# Shaping a nanobody against a flavohemoprotein FAD-binding domain

The target was the FAD-binding FR-type domain of the flavohemoprotein from Xylella fastidiosa, and the binder was a 120-residue nanobody (VHH).

Target sequence: IHWRRFVISKRIPESETITSFMLHPEDGGPVVPHQAGQYLTFRFDAAGMPGMKRNYSISCGPNSDHYRITVKREHGTGASAFLHDQAKVGTIIECTPPVGDFFLP

Starting nanobody: EVQLVESGGGLVQPGGSLTLSCAASGSISSFSSLAWYRQAPGKKRELVAGIFGGRLIIYMDSVKGRFTISRDNAKNSVYLQMNSLRAEDTAVYYCAASSALSRYRSLDYWGQGTLVTVSS

Predicted complex (target, then binder):
Amino acid sequence: IHWRRFVISKRIPESETITSFMLHPEDGGPVVPHQAGQYLTFRFDAAGMPGMKRNYSISCGPNSDHYRITVKREHGTGASAFLHDQAKVGTIIECTPPVGDFFLP
Amino acid sequence: EVQLVESGGGLVQPGGSLTLSCAASGSISSFSSLAWYRQAPGKKRELVAGIFGGRLIIYMDSVKGRFTISRDNAKNSVYLQMNSLRAEDTAVYYCAASSALSRYRSLDYWGQGTLVTVSS
């Protein structure tokens, strides 16, 4: 599994409890264009939550430049709380390429 | 082989300014990303400012409006102009870059760092 570092380039409040995050690769290269229904798997070890992983659906149209995810803040602590409460423009997060059941391995 | 060497760090009073420079031994025009990171004692290294994919400029929120990243291809250098410095800006600052061949990896090249101390 290849974990790639992304910089949060923009935070877009959608509602009181929902925020969208624009993600661009730290390395400056292109992203793999996703297909409809695919998601990214994120790990949060660097944020002090070892072993925590979450899937977030890609909420932008397919492209080779960036991804966007849209995250509802859940009660308590965890990945959504970190993203809403602590992550800022410039924060680095890690995720996989787009995953989903559109292709045989 | 590419090496990055930072300079311009030092001791400065709050409200002061410093310009950090990062000289590359190879052409910086071949890099897809150029960035400044910093690490304060007891903290994780964090992005300060970066130029990603040749055109997207990102600043961390706490430095936006005070710091400016720029590049000079003719001098093979990247700069961080730091104005209105605060004690919280005290850290070792690192220049970092990725080549066009990085392909889904972190920044490949890192300098040794230059210390900035902001002391009242």

Residues are numbered sequentially along each chain, not by an antibody scheme. The site centred on a target loop carrying the acidic Glu26 and Asp27, followed by Gly28 and Gly29, beside a strand surface bearing Val7, Ser9 and His24.

Nothing was measured in a laboratory: every structure and outcome was a computed prediction. Each step mutated the best design so far, called the parent, and was judged against it.

## 1. Ser32 to Asn

In the binder's CDR1, Ser32 hydrogen-bonded to the backbone of target Asp27 and rested against Gly28. Once Asn replaced it, the binder was predicted to bind more tightly, and this variant became the parent.

Asn32 kept the Gly28 contact but lost the hydrogen bond, while binder Leu47 reached target Val7. These changes did not clearly explain the gain.

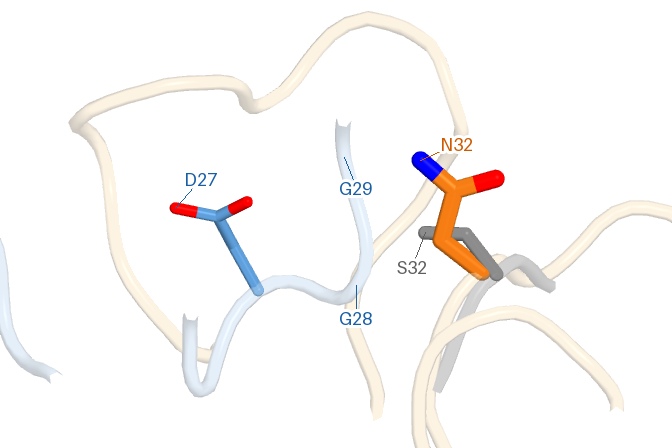
Ser32 to Asn, with the old side chain in gray, the new one in orange, and target Asp27, Gly28 and Gly29 in blue. The close-ups each come from a single predicted structure, whose polar contacts are dashed; the description keeps to bonds found in a majority of the models.

## 2. Arg103 to Asn

Arg103, in CDR3, only grazed target Arg4, Asp27 and Pro30. With Asn there, predicted affinity was maintained, and the parent stayed.

Asn103 merely brushed target His2. Neighbouring binder Tyr104 gained a backbone hydrogen bond to His2 and contacts with Asp27 and Gly29, while binder Leu47 left Val7. Exchanging one loosely engaged side chain for another probably mattered little.

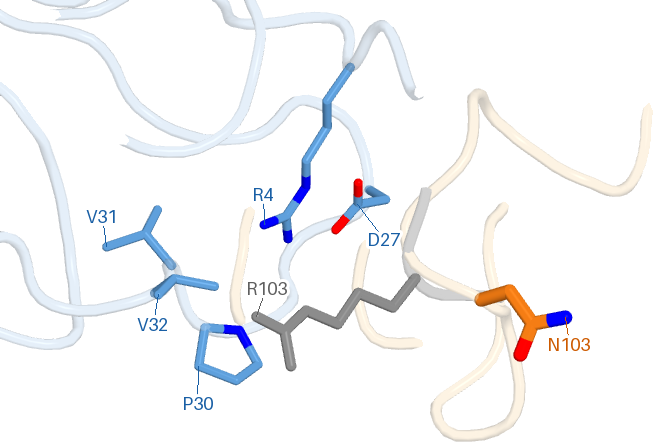
Arg103 to Asn, with target Arg4, Asp27, Pro30, Val31 and Val32.

## 3. Phe52 to Arg and Tyr59 to Val

Both mutations lay in CDR2, where Phe52 sat against target Val7 and Glu26, and Tyr59 scarcely reached target Val89. The bottom line was far poorer predicted binding, and the pair was dropped.

The binder could no longer be placed reliably. Putting a charge against nonpolar Val7 may have been costly, but the two mutations' effects could not be separated.

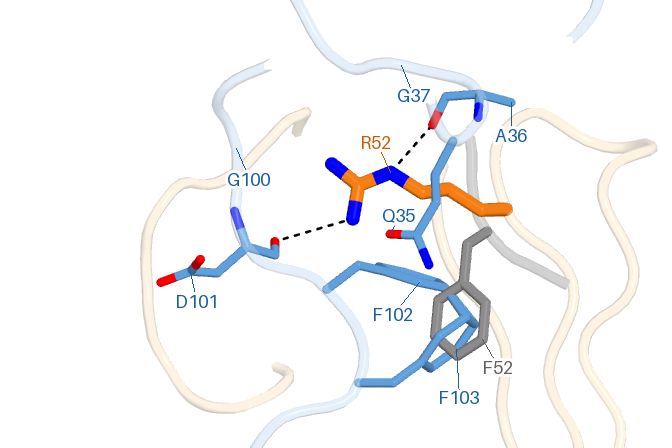
Phe52 to Arg, with the parent overlaid on the variant's pose near target Gln35 to Gly37 and Gly100 to Phe103.

## 4. Ser98 to Gln

Ser98, in CDR3, touched target Asp27 and hydrogen-bonded to its backbone. The prediction suggested that Gln made the nanobody a weaker binder than the parent, so Ser remained.

Gln98 still touched Asp27 but without the hydrogen bond. Binder Asp61 and Tyr104 gained contacts with target Lys88 and Pro30, respectively, and binder Leu47 lost Val7. Gln was probably too long to present its polar group to backbone so close by.

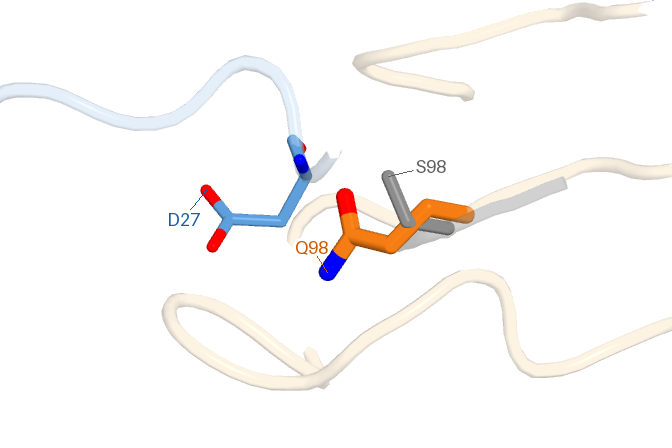
Ser98 to Gln, beside target Asp27.

## 5. Ile58 to Leu

Ile58, in CDR2, lay against target Val7 and Ser9. With Leu in its place, the binder was expected to bind as before, and the parent was kept.

Leu58 touched the same residues, as might be expected of an equally large, nonpolar isomer. Elsewhere, binder Tyr104 gained target Val32 and binder Leu47 lost Val7.

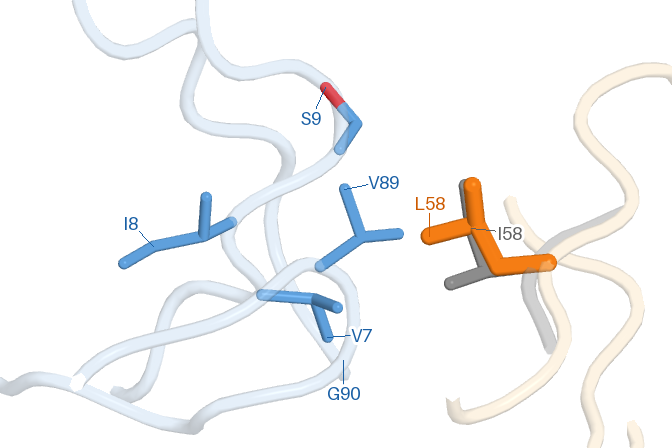
Ile58 to Leu, with target Val7, Ile8, Ser9, Val89 and Gly90.

## 6. Ile58 to Val

The same Ile58, contacting target Val7 and Ser9, was next shortened to Val. Predicted affinity improved, and this design became the parent.

Val58 kept Ser9, but both it and binder Leu47 lost touch with Val7. A smaller branched side chain may have fitted the strand more comfortably, although the contacts alone did not account for the benefit.

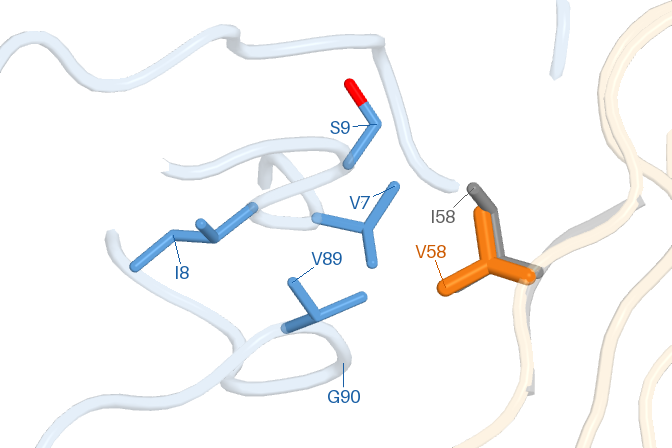
Ile58 to Val, with target Val7, Ile8, Ser9, Val89 and Gly90.

## 7. Asp108 to Tyr

Asp108, in CDR3, had no consistent contact with the target. Changing it to Tyr resulted in much poorer predicted binding, and the variant was set aside.

No dependable pose emerged, leaving no contacts to interpret. One possibility was that the bulky ring, or the lost charge, disturbed CDR3 in this parent.

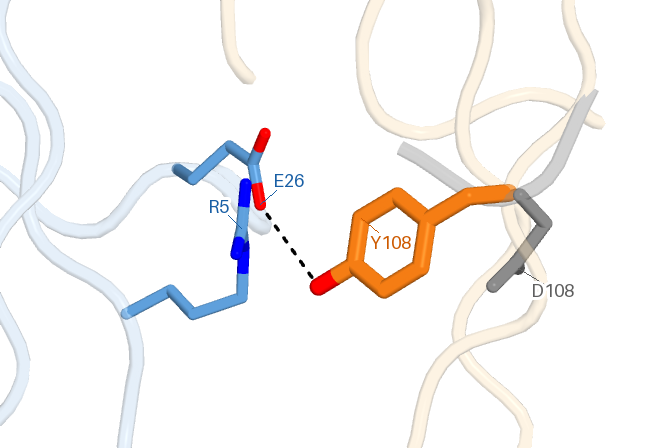
Asp108 to Tyr, with the parent overlaid on the variant's pose near target Arg5 and Glu26.

## 8. Arg103 to Tyr

In this parent, binder Arg103 made no lasting target contact. Tyr appeared to leave the binder about equally potent in modelled binding, so the parent stood.

Tyr103 settled against target Gly29 and Pro30. Binder Tyr104 gained a backbone hydrogen bond to target Asp27, binder Ser106 bonded to Arg5, and binder Asp61 met Val89. Extra contacts evidently did not guarantee a better design.

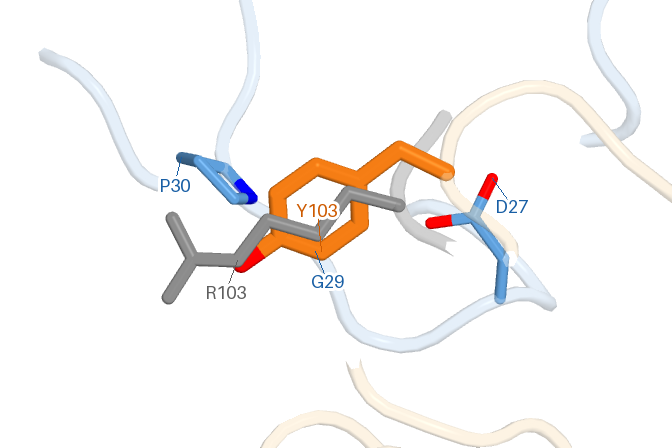
Arg103 to Tyr, with target Asp27, Gly29 and Pro30.

## 9. Ser33 to Ala

Ser33, in CDR1, hydrogen-bonded to the backbone of target Glu26, Asp27 and Gly28. Once it became Ala, the binder was predicted to hold the target more loosely, and Ser was retained.

Ala33 simply leaned on Asp27. Binder Leu47 regained target Val7 and binder Tyr104 formed a backbone hydrogen bond to His2, apparently without compensating. Because Ala is Ser without its hydroxyl, the loss pointed to that group's bonds with the loop.

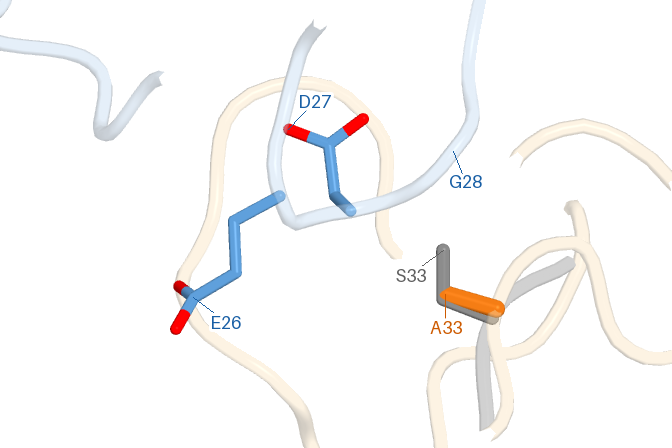
Ser33 to Ala, with target Glu26, Asp27 and Gly28.

## 10. Arg103 to Tyr and Asp108 to Tyr

These CDR3 mutations were now combined, replacing two charged residues that had no stable target contacts. Computed affinity improved, and the double mutant became the parent.

Tyr103 lay along target Pro30, Val31 and Val32, while Tyr108 touched and hydrogen-bonded to Glu26. Binder Ser98 shifted its bond from the backbone of Asp27 to that of Glu26, and binder Ser33 lost its Asp27 bond. Binder Ala100 met Asp27, and Tyr104 exchanged target Arg4 for Pro97.

On the same parent, Tyr103 alone had been neutral and Tyr108 alone very harmful, so the gain belonged to the combination. Together they probably let CDR3 sit differently, with one ring on a nonpolar patch and the other offering its hydroxyl to an acid.

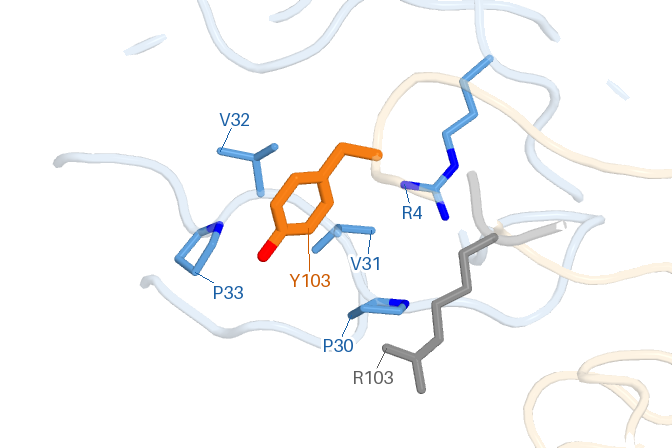
Arg103 to Tyr, with the parent overlaid on the variant's pose near target Arg4 and Pro30 to Pro33.

## 11. Phe52 to Leu

Binder Phe52 still contacted target Val7 and Glu26. The verdict on Leu was essentially unaffected predicted binding, and Phe stayed.

Leu52 kept only Val7. Binder Ser33 and Leu47 gained contacts with target Asp27 and Val7, respectively, and binder Ser98 lost its bond to Glu26. Nonpolar contact with Val7 seemed sufficient here, even without an aromatic ring.

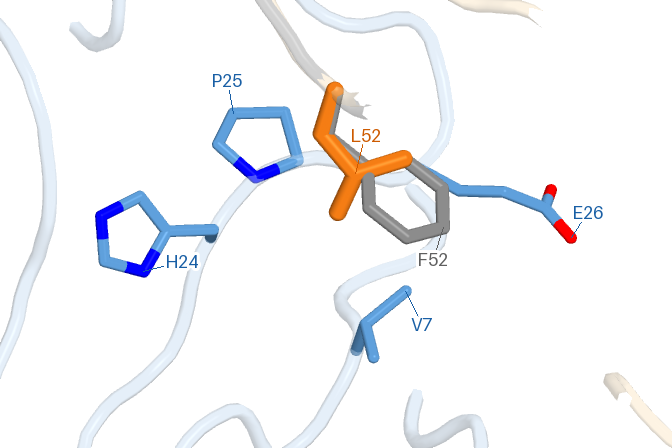
Phe52 to Leu, with target Val7, His24, Pro25 and Glu26.

## 12. Leu56 to Glu

Leu56, in CDR2, rested on target His24. Glu was predicted to render the binder less potent at binding than the parent, and was not carried forward.

Glu56 touched both His24 and Ser9, but gained no hydrogen bond to repay the likely cost of shielding its charge from water. Binder Arg45 also came close to target Arg5, possibly adding repulsion.

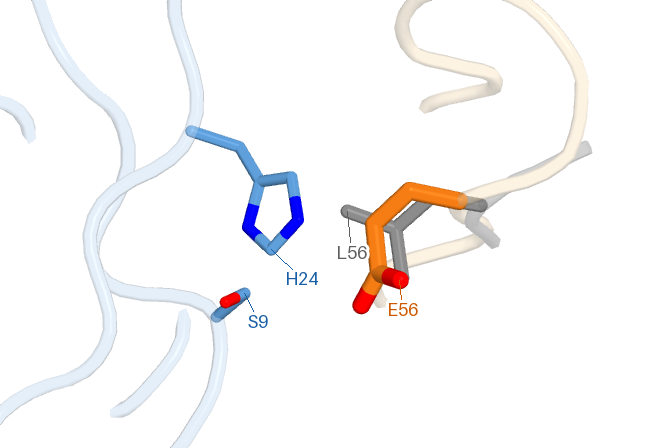
Leu56 to Glu, with target Ser9 and His24.

## 13. Ser33 to Glu

Binder Ser33 now hydrogen-bonded to the backbone of target Glu26 and Gly28. With Glu installed, the binder was predicted to bind far more loosely, and the parent was unchanged.

The pose was too uncertain to assign contacts. A longer, negative side chain would plausibly have crowded the loop and repelled target Glu26 and Asp27.

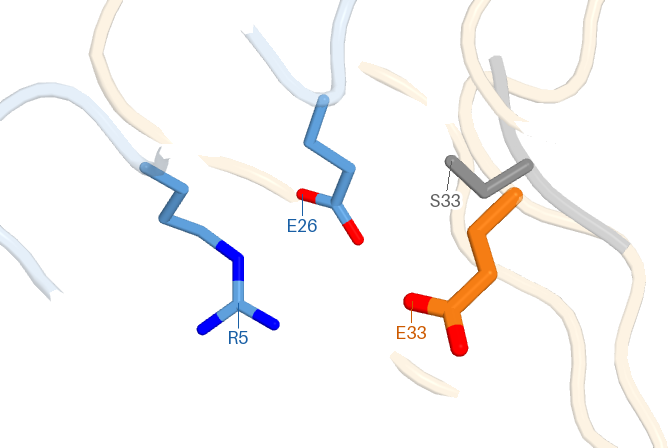
Ser33 to Glu, with the parent overlaid on the variant's pose near target Arg5 and Glu26.

## 14. Asn32 to Arg and Ser33 to Gln

In CDR1, Asn32 touched target Gly28, while Ser33 bonded to the backbone of Glu26 and Gly28. With both mutated, predicted affinity worsened sharply, and neither change was kept.

Arg32 preserved the Gly28 contact, and Gln33 lay against Glu26 and Asp27 without Ser's hydrogen bonds. Binder Lys44 and Ser98 lost their bonds to the target backbone, and Ala100 left Asp27, though Leu47 regained Val7. Losing Ser33 was a likely cause given steps 9 and 13, but Arg32 was never tested alone.

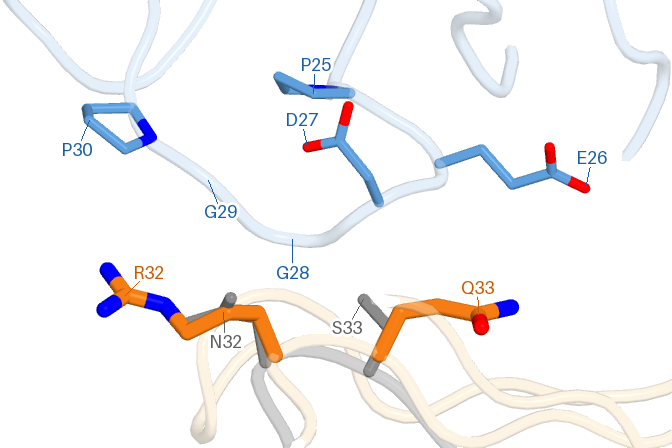
Asn32 to Arg and Ser33 to Gln, with target residues Pro25 through Pro30.

## 15. Ala100 to Gln

Ala100, in CDR3, sat against target Asp27. On balance, Gln left predicted binding unaffected, and the parent remained.

Gln100 reached target Gly29 and Pro30 instead, and binder Tyr104 gained Val32. The position apparently had room for a longer side chain, with little to gain from it.

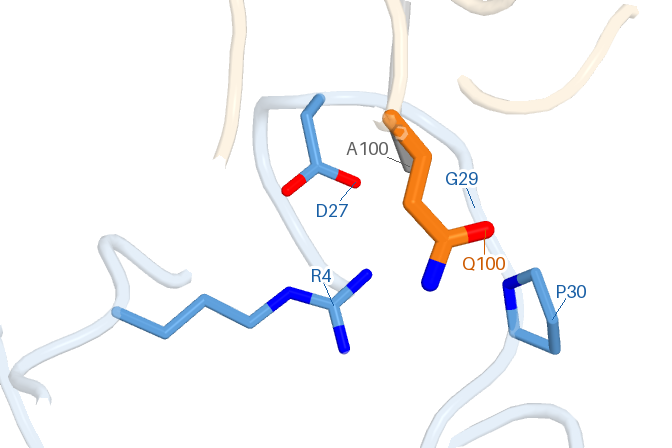
Ala100 to Gln, with target Arg4, Asp27, Gly29 and Pro30.

## The final design and what the target wanted

The best design came from step 10 and carried Ser32 to Asn, Ile58 to Val, Arg103 to Tyr and Asp108 to Tyr. Its interface was modelled with confidence, and its predicted binding was far better than the starting nanobody's.

Final sequence: EVQLVESGGGLVQPGGSLTLSCAASGSISSFNSLAWYRQAPGKKRELVAGIFGGRLIVYMDSVKGRFTISRDNAKNSVYLQMNSLRAEDTAVYYCAASSALSYYRSLYYWGQGTLVTVSS

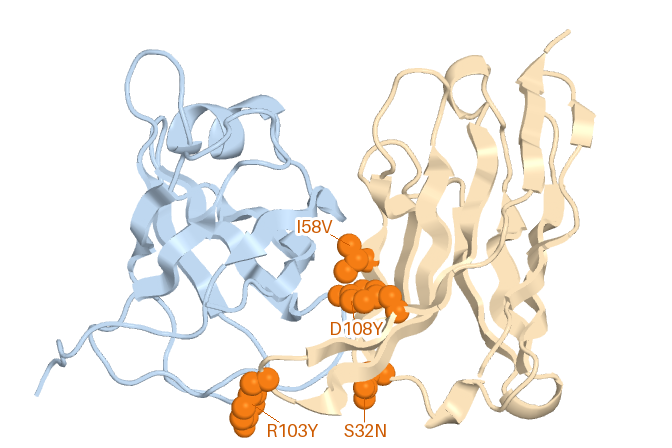
The final complex, with the target in pale blue, the binder in pale orange, and side chains that differ from the start as orange spheres.

The predictions favored a binder that met the target's Glu26 to Gly28 loop with hydroxyl groups. Binder Ser33 and Ser98 bonded to its backbone, Tyr37 and Tyr108 to Glu26, and Ser106 to Asp27, although positions 37 and 106 were never varied. Asn was preferred to Ser at binder position 32.

Around that centre, they favored nonpolar binder residues on the strands: Phe or Leu at 52, Leu at 56, and the smaller Val at 58. In CDR3 they favored Tyr103, covering target Pro30 to Val32, together with Tyr108, while position 100 accepted Ala or Gln. They argued against replacing Ser33, lengthening Ser98 to Gln, placing an acid at 56, combining Arg52 with Val59, or introducing Tyr108 without Tyr103.